The target was the 50S ribosomal protein L7 from Lactobacillus.

Target sequence: MHNRKKIINFLGLIQRAGKIVSGTDLVVSSIKTGKVKLVIIASDLSKATRQEIEALAQKKGLPIIDEFSELEISQAIGKTRKVLAVSDLGFSKAIQKKLNEGV

Starting nanobody, numbered sequentially along the chain: QVKLQESGGGLVQPGESLTLSCAVSVRNGLIDTMGWYRQAPGKQREMVASISDGGSTKYLDSVKGRFTVSRDNTKNTVKLQMNSLKPEDTAIYYCNAKVFLLADDIDYWGQGTQVTVSS

Predicted starting complex, target first:
Amino acid sequence: MHNRKKIINFLGLIQRAGKIVSGTDLVVSSIKTGKVKLVIIASDLSKATRQEIEALAQKKGLPIIDEFSELEISQAIGKTRKVLAVSDLGFSKAIQKKLNEGV
Amino acid sequence: QVKLQESGGGLVQPGESLTLSCAVSVRNGLIDTMGWYRQAPGKQREMVASISDGGSTKYLDSVKGRFTVSRDNTKNTVKLQMNSLKPEDTAIYYCNAKVFLLADDIDYWGQGTQVTVSS
């Protein structure tokens, strides 16, 4: 069972709640300050940018989701974006639980 | 994997202070609550202080006003400032972290550090 649409809709809710940081530079700085609880990178992100974000997230022990295209992410939050971060612990846990259900 | 490294225990006289520190390293997990428990000989382990990701704290009644827990989410460290120590505070102090991993919350524990307050 696939729940991609449920997760995309949920990202829209999180965005409206003010708990999404978006854009590569802001996400990078937010990871460094300890505010980030989940990293979301577009499945079609360039290799160089992907490697940079992955290295930083791994250093901090943060979970990463890379299953959604730039188009899907952008539609979810209403902005053209390749990289997102969730800044709320509860929302981060909820997304990860939804992904686990779809497996 | 989750690893907890404690430091700062020792032998002190009544009325003195100690600071315990614990560094938590985690891979692919989210640290929720961090804290300190203690166990004296012949007694059950009891919560001393805890602190949530957002900074909310809880304390054992007998240490309120004397102990302060704090955390640094940038370094994933939790500290326990123990002031006005009493012989009754003598125990092994354990660092604890609740970590969300593999869609579940799991408690992890340090090896413990001895705090001894002379009587």

All structures and outcomes here were computed, and none was measured.

Step 1, p.Gly29Gln/p.Leu30Phe in CDR1, gave a far poorer predicted binder than the starting sequence. The binder's Gly29 had formed a backbone-to-backbone hydrogen bond with the target's Gly61, while Leu30 lay against the target's Lys37, Pro63 and Leu89. The variant could not be placed reliably. Both replacements added bulk, but their effects could not be separated here.

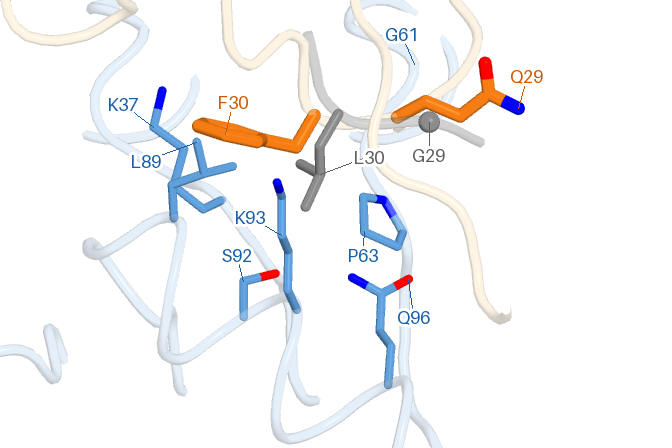
p.Gly29Gln/p.Leu30Phe is overlaid on the earlier pose near target Lys37, Gly61, Pro63 and Leu89, with old side chains gray, new ones orange and target residues blue. In every panel, a dashed line is a polar contact in that particular model; some don't hold up in repeat predictions, and the text doesn't count them.

Step 2, p.Asp32Gly/p.Phe100Asn, was strongly disfavored by the calculation. In CDR1, Asp32 had touched the target's Leu89 and formed a salt bridge with its Lys93. In CDR3, Phe100 had rested on the target's Lys93, Gln96 and Lys97. No dependable pose emerged, possibly because of the lost charge, the lost ring or both.

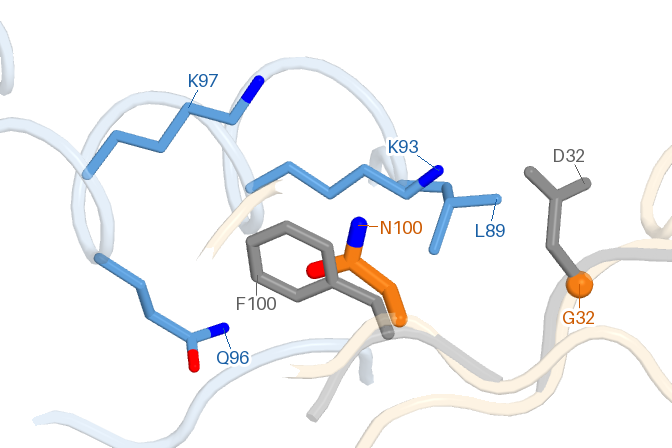
p.Asp32Gly/p.Phe100Asn is overlaid on the earlier pose beside target Leu89, Lys93, Gln96 and Lys97.

In step 3, p.Asp53Leu/p.Phe100Pro was predicted to bind much more weakly. Asp53 in CDR2 had paired with the target's Lys37 and touched its Leu89. Leucine cannot form that salt bridge, and proline both removes the aromatic ring and constrains the backbone. Either might explain why the binding mode became uncertain.

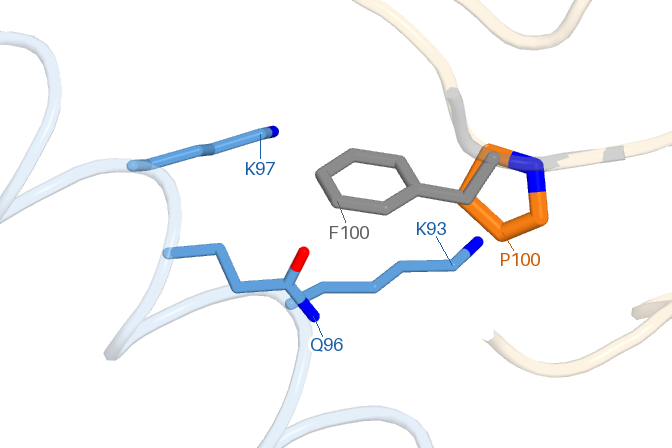
p.Phe100Pro is overlaid on the earlier pose beside target Lys93, Gln96 and Lys97.

Step 4, p.Val99Ile/p.Asp104Glu, produced a better predicted binder and became the parent sequence, the design on which further replacements were made. Neither CDR3 position contacted the target consistently, before or after. Elsewhere, the binder's Leu30 gained contacts with the target's Ser92 and Lys93. Each replacement added one carbon while keeping the side chain's character, so a subtle adjustment of the loops was plausible, though neither could be credited alone.

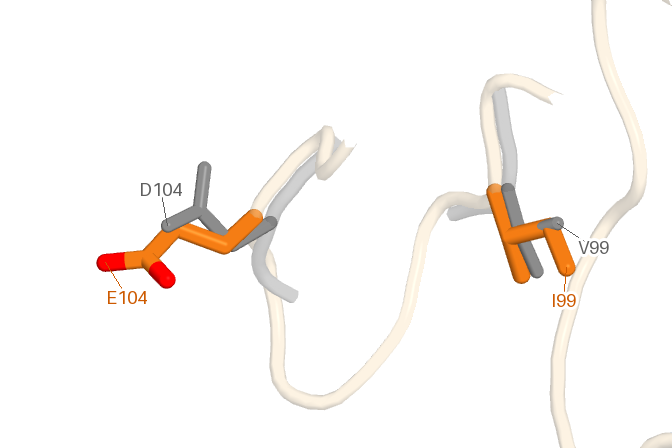
p.Val99Ile/p.Asp104Glu is shown, with no target residue near enough to be drawn.

With p.Ala103Arg, step 5 was predicted to bind far more weakly than the new parent sequence. Alanine and arginine at this CDR3 position both touched the target's Asn100, so the contacts did not explain the result. A long, positive side chain may have been unwelcome beside a helix that already carried Lys93 and Lys97.

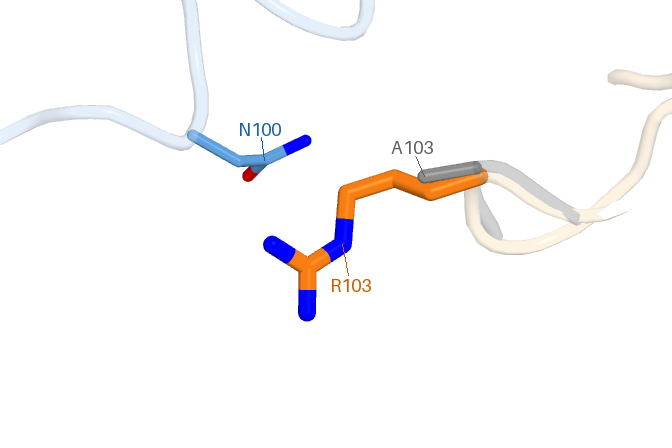
p.Ala103Arg is shown beside target Asn100.

Step 6 made p.Leu30Phe alone, and the calculation heavily disfavored it. Leu30 had sat among the target's Lys37, Pro63, Leu89, Ser92 and Lys93, where a strand, a loop and a helix meet. Phenylalanine kept the hydrophobic character but left no trustworthy pose, suggesting that shape mattered too. This replacement could therefore have accounted for step 1 without any contribution from Gln29.

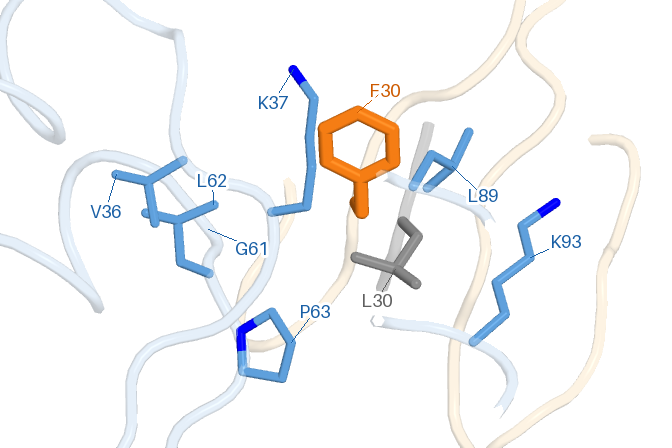
p.Leu30Phe is shown among target residues including Lys37, Pro63, Leu89 and Lys93.

Step 7, p.Leu30His, was a much poorer predicted binder. The packing of Leu30 against the target's Pro63, Leu89 and their neighbors gave way to an uncertain placement. Histidine is smaller and more polar than phenylalanine, but it is also flat, and the site seemed to suit neither ring.

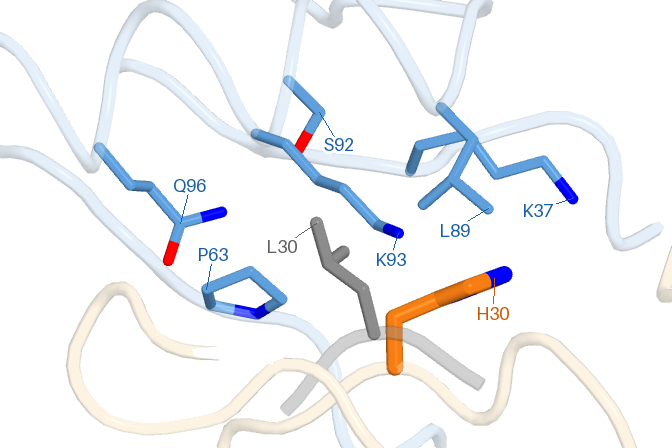
p.Leu30His is shown among target Lys37, Pro63, Leu89, Ser92, Lys93 and Gln96.

For step 8, p.Asn28Tyr/p.Asp32Glu, predicted binding was far weaker, and no reliable pose was found. In the parent sequence, Asn28 of CDR1 made a backbone hydrogen bond with the target's Gly61, and Asp32 contacted the target's Leu89 and Lys93. Tyrosine could have crowded the loop, or glutamate could have held the same charge too far out. The pair did not distinguish these possibilities.

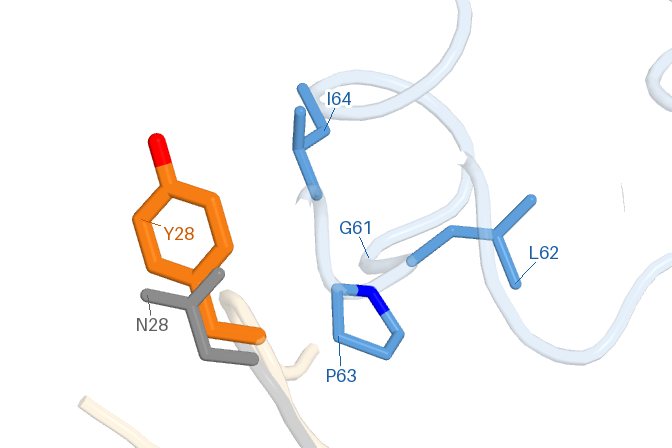
p.Asn28Tyr is shown beside target Gly61, Leu62, Pro63 and Ile64.

The calculation strongly disfavored step 9, p.Leu30Arg, which also lacked a credible pose. Leucine had been able to lie against the hydrocarbon stems of the target's Lys37 and Lys93. Arginine would bring a longer chain and a positive charge between those lysines, probably a mismatch in both size and chemistry.

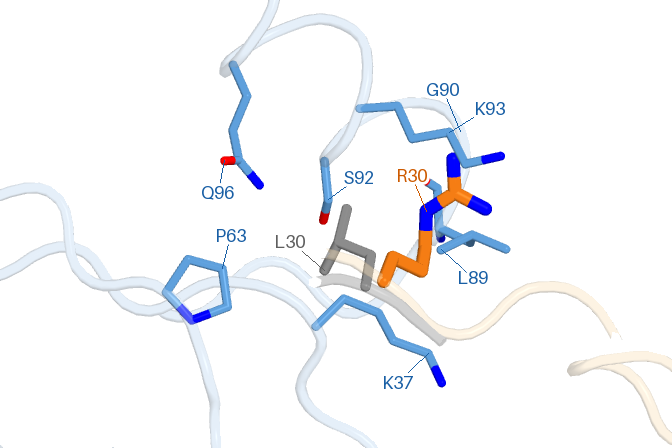
p.Leu30Arg is overlaid on the earlier pose among target residues including Lys37, Pro63, Leu89 and Lys93.

Step 10, p.Asp105Tyr, yielded a far poorer predicted binder. Asp105 in CDR3 had formed a salt bridge with the target's Lys93, the same partner as Asp32. With a bulky, neutral tyrosine there, the complex could not be modelled with confidence. Asp32 alone was apparently unable to compensate.

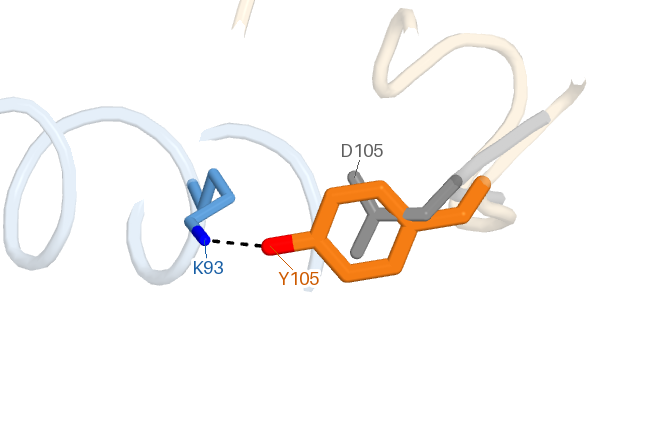
p.Asp105Tyr is shown beside target Lys93.

At step 11, p.Phe100Leu was predicted to bind much more weakly. The ring of Phe100 had covered the target's Lys93, Gln96 and Lys97, whereas leucine left the pose unresolved. An aromatic face can lie across long side chains and interact favorably with lysine's charge. Together with the asparagine and proline variants, this suggested a need for the ring beyond simple hydrophobicity.

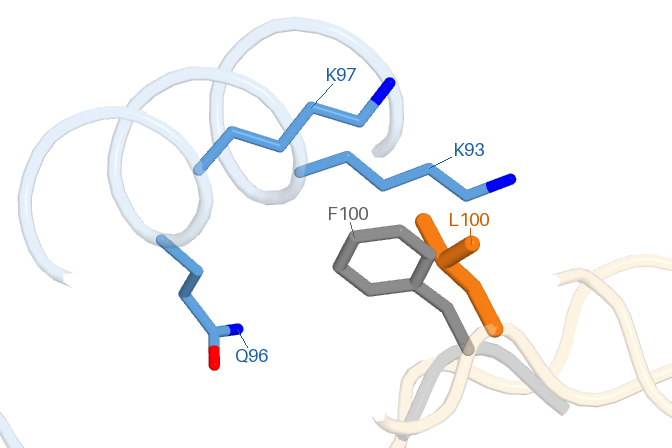
p.Phe100Leu is overlaid on the earlier pose beside target Lys93, Gln96 and Lys97.

Step 12, p.Leu30Ile, was predicted to bind far more tightly and became the parent sequence. Ile30 kept the contacts with the target's Lys37, Pro63, Ser92 and Lys93 but no longer touched its Leu89, which the binder's Asp53 also left. Meanwhile, Gly29 regained its backbone hydrogen bond with the target's Gly61, Asp32 added packing to its salt bridge with Lys93, and framework Asn73 met the target's Gly34. Isoleucine has leucine's size but branches closer to the backbone, which may have seated CDR1 more snugly. A compact aliphatic group seemed to fit where the rings and arginine had not.

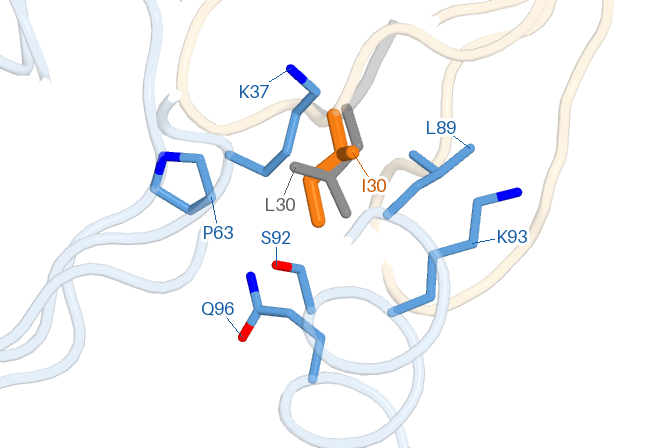
p.Leu30Ile is shown among target Lys37, Pro63, Leu89, Ser92, Lys93 and Gln96.

Step 13, p.Asn28Ser/p.Asp53Tyr, was a far poorer predicted binder than that parent sequence, with no dependable pose. Asn28 had bonded through its backbone to the target's Gly61, which serine could in principle also do. Tyrosine, however, could not reproduce the salt bridge from Asp53 to the target's Lys37. This echoed step 3, although Asp53 was never replaced alone.

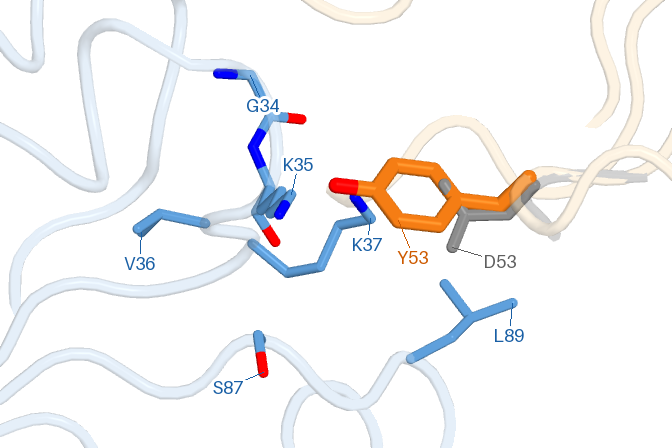
p.Asp53Tyr is overlaid on the earlier pose near target residues including Gly34, Lys37 and Leu89.

In step 14, p.Asp32Val was sharply disfavored by the calculation. Valine still touched the target's Leu89 but lost both the packing and the salt bridge with its Lys93, and the binder's Ile30 lost contact with that lysine too. The aspartate thus appeared to hold Lys93 where Ile30 could reach it, a role that hydrophobic contact could not fill.

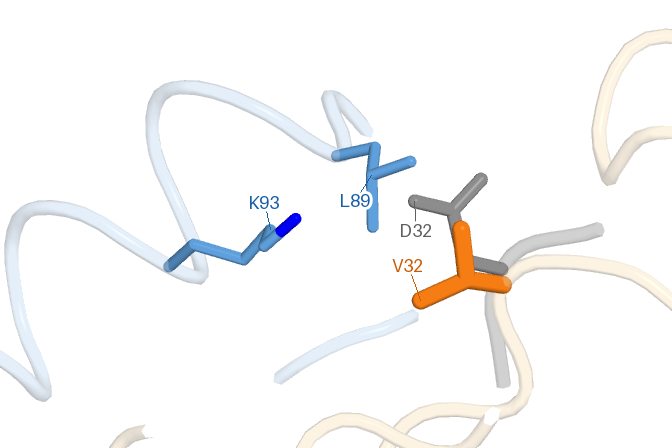
p.Asp32Val is shown beside target Leu89 and Lys93.

Step 15, p.Asp32Lys/p.Asp105Tyr, was predicted to bind far more weakly, and its placement was uncertain. Both acidic partners of the target's Lys93 were removed, and one became a potentially repulsive lysine. Since p.Asp105Tyr alone had been strongly disfavored in step 10, the share due to Lys32 was unknown.

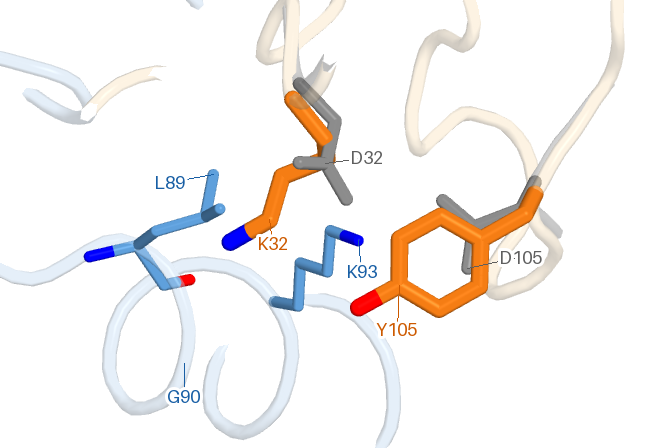
p.Asp32Lys/p.Asp105Tyr is overlaid on the earlier pose beside target Leu89, Gly90 and Lys93.

Step 16, p.Gly29Ala/p.Leu102Asn, was favored by the calculation and carried forward. Ala29 preserved the backbone hydrogen bond with the target's Gly61, and the binder's Val26 gained a contact with that glycine. Position 102 in CDR3 had no persistent target contact as leucine or asparagine. Alanine may have stiffened CDR1, or asparagine may have suited an exposed position, but neither was tested separately.

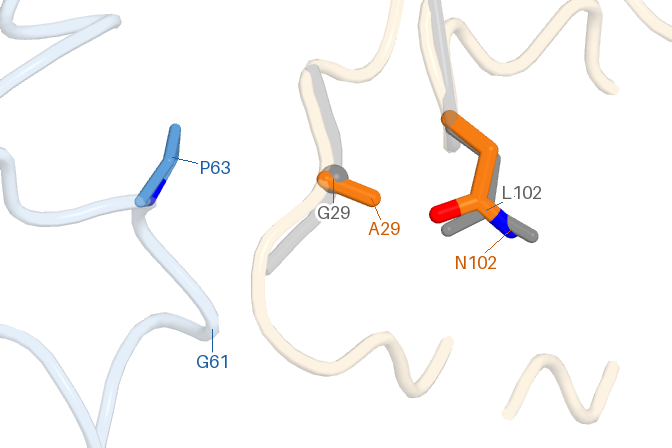
p.Gly29Ala/p.Leu102Asn is shown with target Gly61 and Pro63.

This design, p.Gly29Ala/p.Leu30Ile/p.Val99Ile/p.Leu102Asn/p.Asp104Glu, was the best overall. It had a confidently modelled interface and was a far better predicted binder than the starting nanobody.

Final sequence: QVKLQESGGGLVQPGESLTLSCAVSVRNAIIDTMGWYRQAPGKQREMVASISDGGSTKYLDSVKGRFTVSRDNTKNTVKLQMNSLKPEDTAIYYCNAKIFLNAEDIDYWGQGTQVTVSS

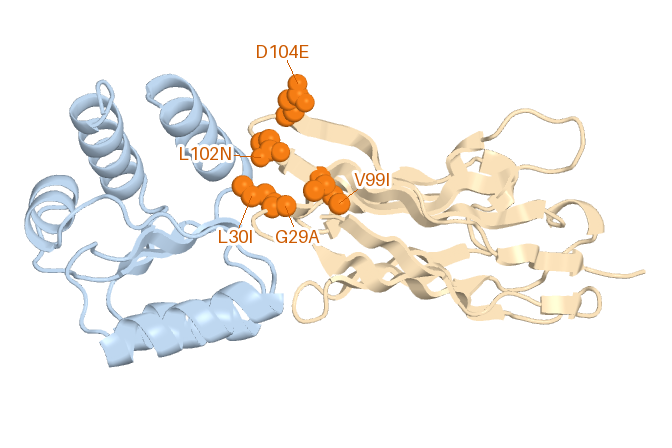
The final complex is shown with the target pale blue, the binder pale orange and the side chains that differ from the start as orange spheres.

Against this target, the predictions favored a binder that met lysines with both charge and shape. The target's Lys93 was central, paired with the binder's Asp32 and Asp105 and flanked by Ile30 and Phe100, although the binder's Lys98 left a like charge nearby. Position 30 called for a compact aliphatic side chain, preferably isoleucine, and position 100 for an aromatic ring across the target's Lys93, Gln96 and Lys97. Asp53 supplied an acidic partner for the target's Lys37, though the evidence for keeping it came only from paired replacements.

Around these anchors, the backbones of the binder's Asn28 and Ala29 bonded to the target's Gly61, and the small Ala103 rested against its Lys97 and Asn100. Framework Asn73, Thr74 and Asn76 reached the target's Gly34, Thr33 and Lys60, but were never varied. The predictions disfavored rings or arginine at position 30, arginine at 103, and giving up the ring at 100 or either aspartate facing Lys93. The designs they favored kept those anchors and made modest changes in size or branching within or beside the interface.